# Replacements in a nanobody against Immunity protein 22

The target was Immunity protein 22 from Flavobacteriaceae, possibly a single domain of it: MNKFELYWRDLNIGSIVKTYFDMRDFGIISYKFDYLAEPSENKHLADFIKHSIRSSILIEEGDEEENAESAEIEEREFLDLINTTDWYLINEKGERKIILCPMFHEDDGITWMIDMKAAQS

The starting nanobody, numbered sequentially rather than by an antibody scheme, was: QVKLQESGGGLVQPGESLTLSCAVSVRSGIVFRMGWYRQAPGKQREMVASITGAGFIQYLDSVKGRFTVSRDNTKNTVKLQMNSLKPEDTAIYYCNAIILRLSRFYPYWGQGTQVTVSS

Co-folded model of the target and the binder:
């Protein structure tokens, strides 16, 4: 079983268990995300996770253009969490691997960009 | 709509240099990652270099030390400096952009530019 702990800098965000593998989007991998604790006391990080979940719902439900437009504007407020190398996983052996731009989804889903070499077929 | 405009290919001799350039034009979203892929006749398309907005860079092992990728986040332009070119680098080179919008990633491709290194 592939189990990982997700970190942002020194904060443990939660646990990830591999339940599904989707390579359609150039190394995008979908996992089940099991949140260990309350959203971080870091409000900016908590707001990012809420934004990510809201954005996922908007796409799936095809909500009104005005709601999608406001979410796109909001997304730019999180560029520091999007354009960063501060996200990483720790595996069961304690090995650290940087991941790019985790995105949180409804129903405890999480996706991220992987190493492009690993995504090549 | 997303548009990718490539330039800089051509015919060169071994050991020479070329610079590829690609400008990415987007209506909405964030240009999260830009890069270059190549495909030689009869081979699968392979990643050559990629670079994110944060400056996270990856290279194909065979081009490390010879190729340098860079991007201008203001213009959304990616460049590939190709030094010490070898016949094995002959391929069509494709610009690639990954656009983030509403927590989803969307890939886009250029039309390709031919790089030929004569033996």

Every structure and binding outcome described here was predicted by computation, not measured.

## Step 1: L102D/R104I

In the binder's CDR3, L102 lay against target S55, I59, A68, A71 and E72, with a backbone hydrogen bond to target E75. Binder R104 also touched target I59. With both replaced, the modelled interaction became much weaker, and the starting design remained the baseline. No reliable binding pose emerged. Aspartate probably suited the leucine's site poorly, bringing negative charge near two target glutamates.

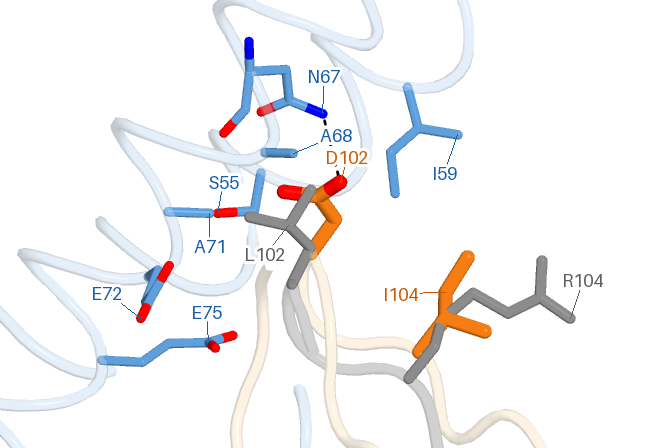
L102D/R104I near target S55, I59, A71, E72 and E75, with old side chains gray, new ones orange and target residues blue. Only one of the repeated predictions is pictured each time, with dashes for its possible hydrogen bonds; the text goes by what most predictions agree on, which may be fewer bonds.

## Step 2: G29R/I30D

In CDR1, the backbone of G29 hydrogen-bonded to target R76, and I30 rested on target L79. The pair was computed to be strongly unfavorable, and the binder could not be placed with confidence. Crowding at the glycine or the loss of a nonpolar partner for L79 could have been responsible.

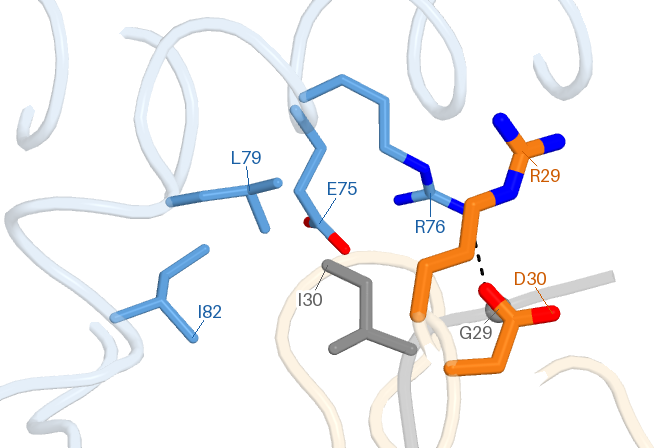
G29R/I30D beside target E75, R76, L79 and I82.

## Step 3: F32Y/G53T

F32 in CDR1 sat against target I82, L100, C101 and M113, while G53 in CDR2 grazed target N83. The modelled interaction became weaker. T53 gained a hydrogen bond to N83, but Y32 lost contact with target L100. The tyrosine hydroxyl may have fitted this nonpolar patch poorly, although the threonine could also have carried a cost.

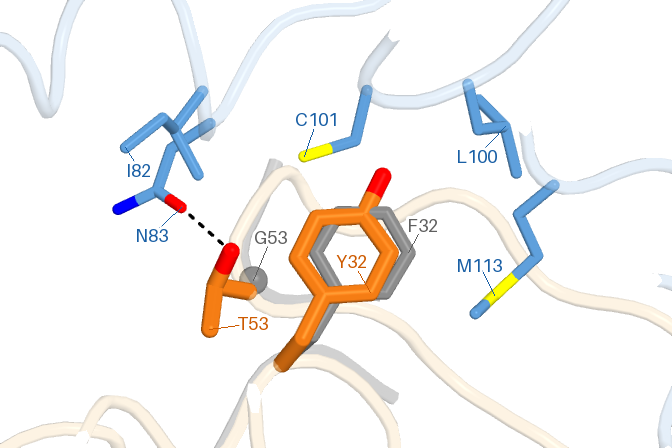
F32Y/G53T with target I82, N83, L100, C101 and M113.

## Step 4: A54Y/Y59F

In CDR2, A54 contacted target N83 and T84, and Y59 just reached target K117. These replacements were computed to be unfavorable. Y54 added contact with target T85 and a hydrogen bond to the T84 backbone, whereas F59 made no lasting contact and binder Q58 stopped packing against target D115. The local gain may have come at the expense of the neighboring fit.

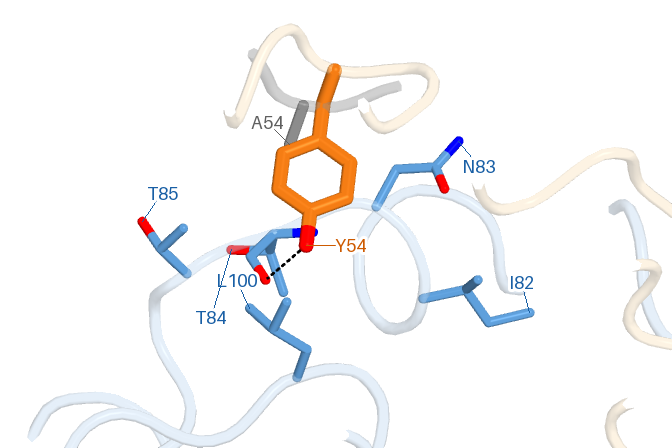
A54Y beside target N83, T84 and T85.

## Step 5: I30R/A54S/L102D/S103K

This step involved all three binder loops. I30 touched target L79, A54 touched target N83 and T84, and L102 occupied its site between target I59 and A71. Binder S103 met target M103 and made a backbone hydrogen bond to target E75. The modelled interaction weakened greatly, leaving no dependable pose. Placing charges against several nonpolar residues was a plausible cause.

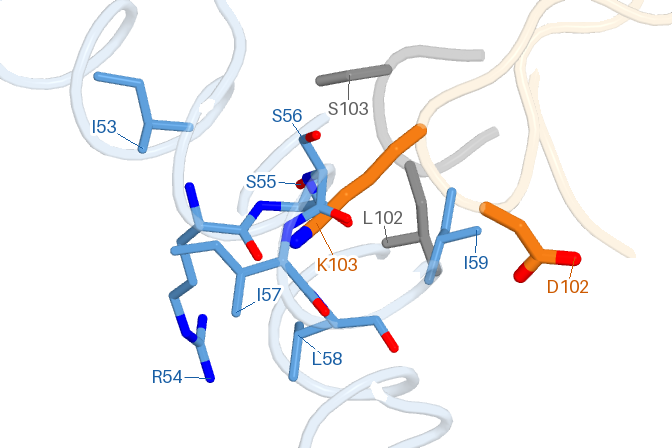
S103K and L102D laid onto the baseline pose, near target S55, S56 and I59.

## Step 6: S50N/Y106F

S50 in CDR2 only brushed target M116, as Y106 in CDR3 did target I59. The modelled interaction was essentially unchanged, so the baseline was kept. Neither new residue held a steady contact, and binder M47 lost its contact with M116, which suggested that these contacts contributed little.

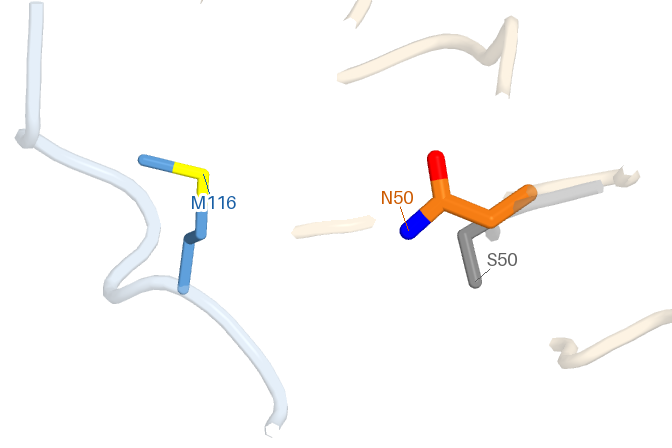
S50N beside target M116.

## Step 7: T52S/L100R

T52 in CDR2 lightly touched target L100. The binder's own L100, in CDR3, lay against target E75, I82 and M103. The combination was computed to be highly unfavorable, and no convincing pose was found. Despite the nearby glutamate, arginine probably paid too high a price for burying its charge beside isoleucine and methionine.

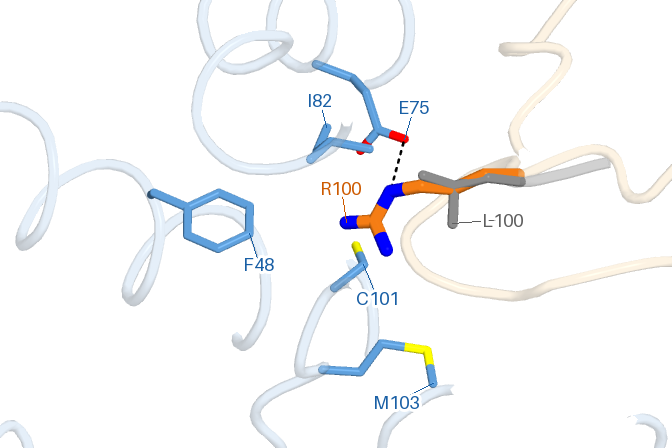
Binder L100R among target E75, I82, C101 and M103.

## Step 8: M34L/Q58E/L100Y/S103M

M34 in CDR1 had no stable target contact. Q58 in CDR2 packed against target D115 and M116, hydrogen-bonding to D115 and the M116 backbone. In CDR3, L100 touched target E75, I82 and M103, and S103 met target E75 and M103. The modelled interaction became stronger, and this variant became the baseline.

Y100 kept the leucine's partners and added target C101. Binder M103 gave up the backbone hydrogen bond to E75 but packed against target S52, S55 and M103. E58 retained the bond to the M116 backbone while placing like charge near D115. Fuller packing by the larger, uncharged CDR3 residues may have outweighed that repulsion, although no replacement was tested alone.

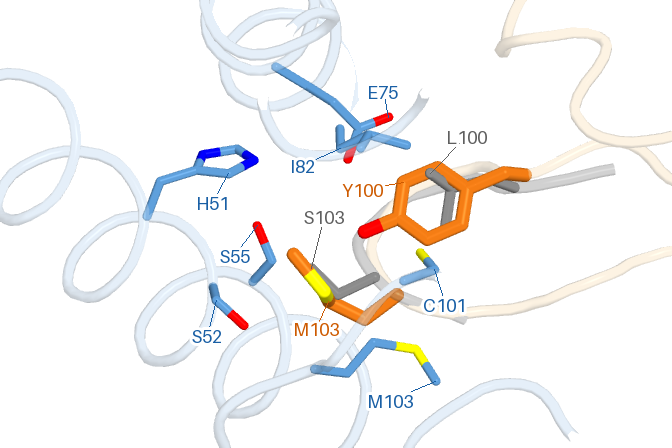
Binder S103M and L100Y with target S52, S55, I82, C101 and M103.

## Step 9: S28M/R33S

In the new baseline's CDR1, S28 hydrogen-bonded to target E72 and R33 leaned on target M116. The pair was computed to be favorable and was carried forward.

Both new residues made only faint contacts, M28 with target A71 and E75, and S33 with M116. The pose shifted: the backbone of binder G29 bonded to target E75, and framework Y37 bonded to target Q120, while binder D61 lost its salt bridge with target K117. The benefit may therefore have come from reseating the whole binder.

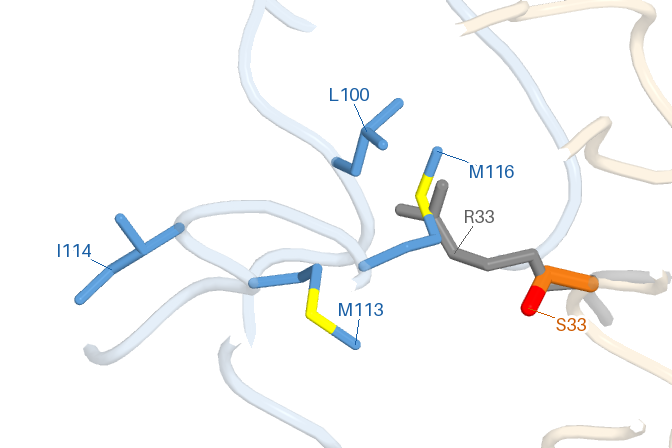
R33S near target L100, M113, I114 and M116.

## Step 10: A54F/F56S/L102T/R104D

In the shifted pose, binder A54 met target N83 and T84, and binder F56 covered target T85, L100 and M116. Binder L102 now touched target S55, N67, S70 and A71, with a backbone hydrogen bond to target E74, while R104 remained on target I59. The modelled interaction became far weaker, with no trustworthy pose. Shrinking two large nonpolar side chains probably removed useful packing, though the other replacements may have contributed.

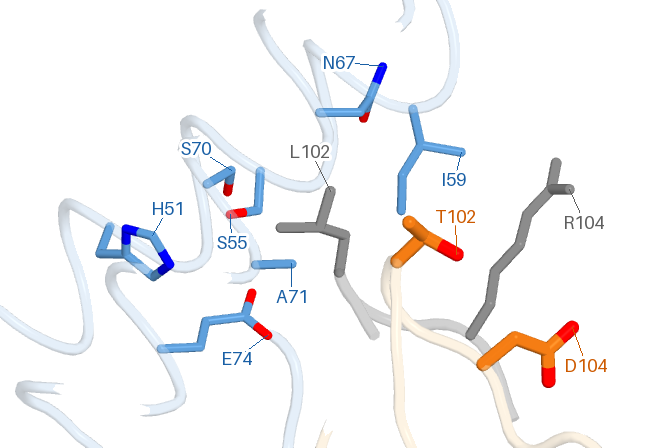
L102T and R104D near target S55, I59, N67, A71 and E74.

## Step 11: G53D/F105R

The backbone of binder G53 hydrogen-bonded to target N83, and F105 in CDR3 rested on target C101, M103 and M113. This pair was computed to be very unfavorable, and the binder's position became uncertain. That sulfur-rich, nonpolar patch likely suited an aromatic ring much better than a charge, and aspartate may also have strained the CDR2 backbone.

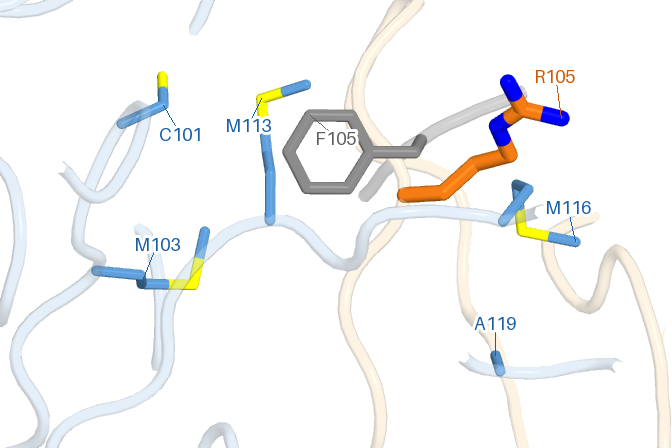
F105R facing target C101, M103 and M113.

## Step 12: R101W/P107L

In CDR3, R101 touched target A71 and P107 touched target Q120. Replacing them made the modelled interaction much weaker. W101 lay against target A68 and E72, L107 had no consistent partner, and the backbone bond of binder G29 moved from target E75 to E72. The bulky tryptophan or the loss of proline's rigidity may have disturbed how the loops were seated.

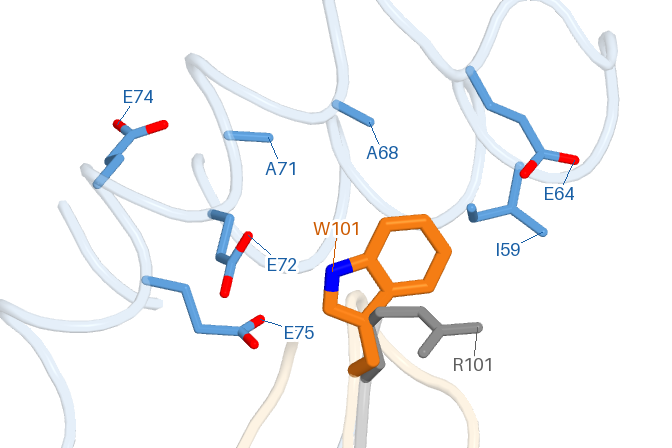
R101W beside target A68, A71 and E72.

## Step 13: G55E/I98V

G55 in CDR2 had no persistent target contact, while I98 in CDR3 touched target M116 and A119. The modelled interaction grew stronger, and both replacements entered the baseline. E55 likewise had no steady partner, and V98 kept only A119. These contacts did not explain the gain.

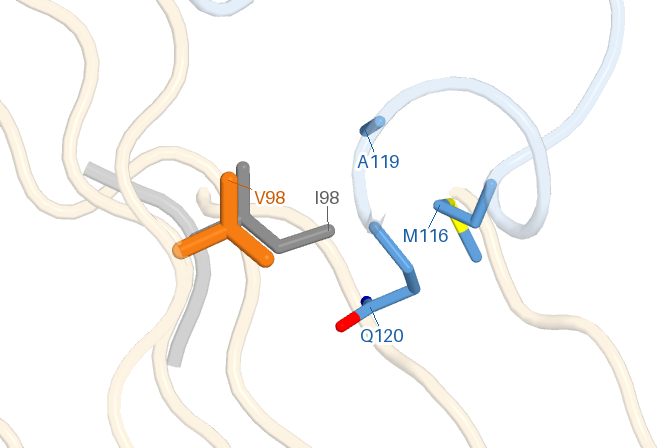
I98V near target M116, A119 and Q120.

## Step 14: S50F/T52Y/L102E/P107N

Binder S50 and T52 both rested on target M116, L102 sat among target S55, N67, S70 and A71, and P107 skimmed target Q120. The set was computed to be strongly unfavorable. F50 stayed on M116, Y52 moved to target L100, and N107 packed against Q120. E102 lost S55, S70 and the backbone bond to target E74, while binder F56 lost target L100. Repulsion from E74 and crowding within CDR2 were both plausible causes.

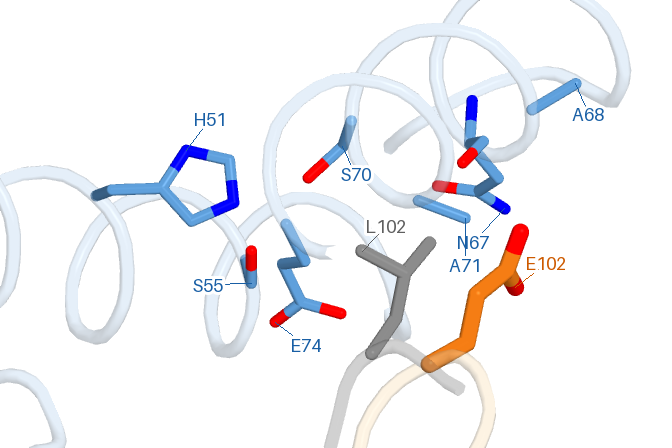
L102E among target S55, N67, S70, A71 and E74.

## Step 15: M103H/R104W

Binder M103 now reached target S55, S56, I59, M103 and H105, and its neighbor R104 also touched I59. The modelled interaction weakened sharply, and no pose could be assigned reliably. A rigid, polar histidine probably could not follow this surface as flexible methionine did, although the tryptophan's effect could not be separated out.

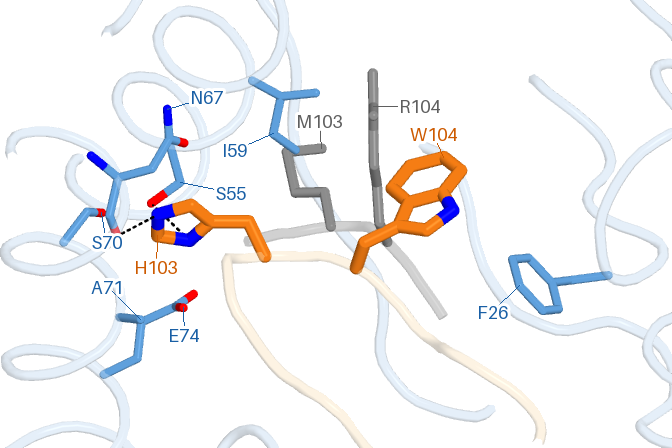
Binder M103H/R104W near target S55, I59 and N67.

## Step 16: G29S/F105P

Binder G29 made a backbone hydrogen bond to target E75, and F105 contacted target C101, M103, M113 and A119. The replacements were computed to be highly unfavorable. The pose shifted, the S29 backbone bonded to target N83, and P105 retained only A119. Binder I30 also lost target E75 and I82. Removing the aromatic ring probably cost an anchor, and either replacement could have reshaped its loop.

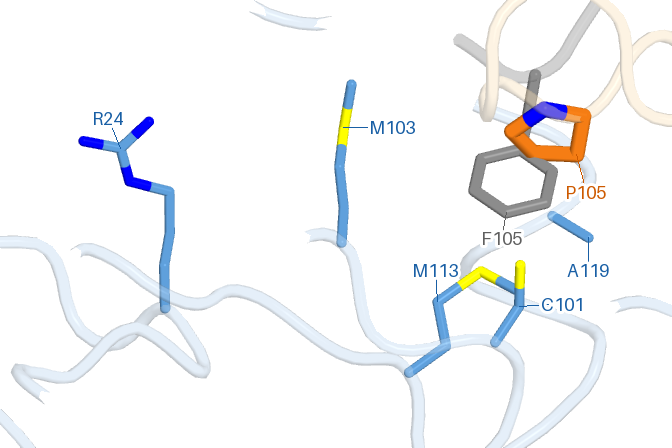
F105P with target C101, M103, M113 and A119.

## Step 17: G53L/L102N

Binder G53 bonded through its backbone to target N83, and L102 packed against the target helices at S55, N67, S70 and A71. The modelled interaction became far weaker, and no credible pose remained. Asparagine is close to leucine in size, so its polarity may have been the difficulty, as may the added bulk at position 53.

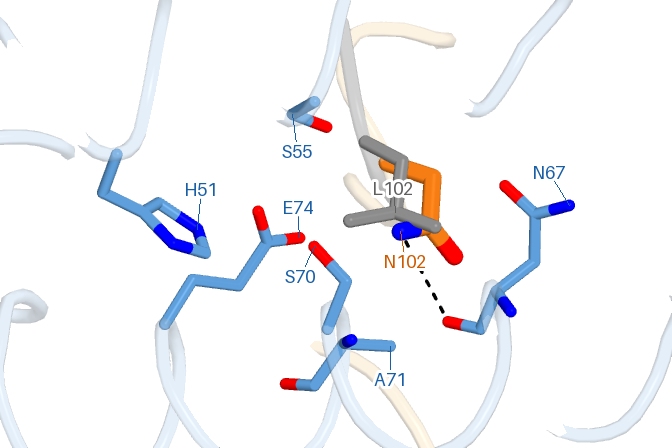
L102N among target S55, N67, S70, A71 and E74.

## The design with S28M/R33S/M34L/G55E/Q58E/I98V/L100Y/S103M

The best design combined steps 8, 9 and 13. Its modelled interaction was far stronger than that of the starting nanobody, and its interface was predicted with confidence.

Its sequence was: QVKLQESGGGLVQPGESLTLSCAVSVRMGIVFSLGWYRQAPGKQREMVASITGAEFIEYLDSVKGRFTVSRDNTKNTVKLQMNSLKPEDTAIYYCNAVIYRLMRFYPYWGQGTQVTVSS

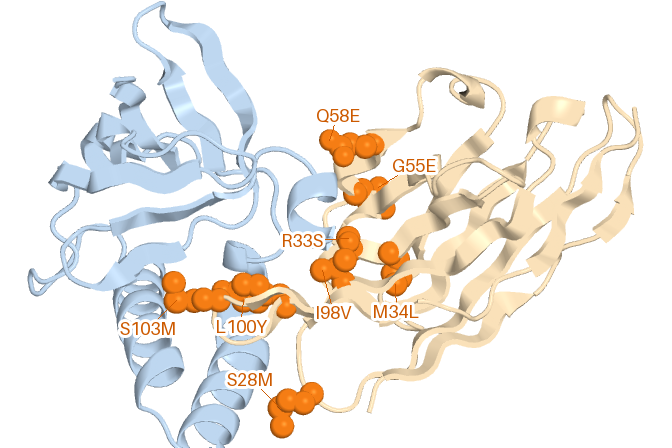
The final complex, with the target pale blue, the binder pale orange and side chains that differ from the start as orange spheres.

## What the predictions favored

Because replacements always came in groups, the preferences of single positions remained inferences. The predictions favored large, uncharged side chains over the target's nonpolar surface around I82, L100, C101, M103 and M113. The binder supplied aromatic rings at 32, 56, 100 and 105, isoleucine at 30 and methionine at 103. Leucine was favored at binder position 102, against the target helices: every variant with a polar or acidic residue there had a much weaker modelled interaction.

Around this core, the predictions favored keeping the small binder residues G29, G53 and A54, whose backbones hydrogen-bonded to target E75 or N83, and keeping R104 against target I59. They tolerated binder E58 near target D115, with its bond to the M116 backbone preserved. They disfavored variants that put charge at binder positions 30, 100, 102, 103 or 105, removed the F105 ring, or enlarged those small loop residues, even when a new hydrogen bond formed.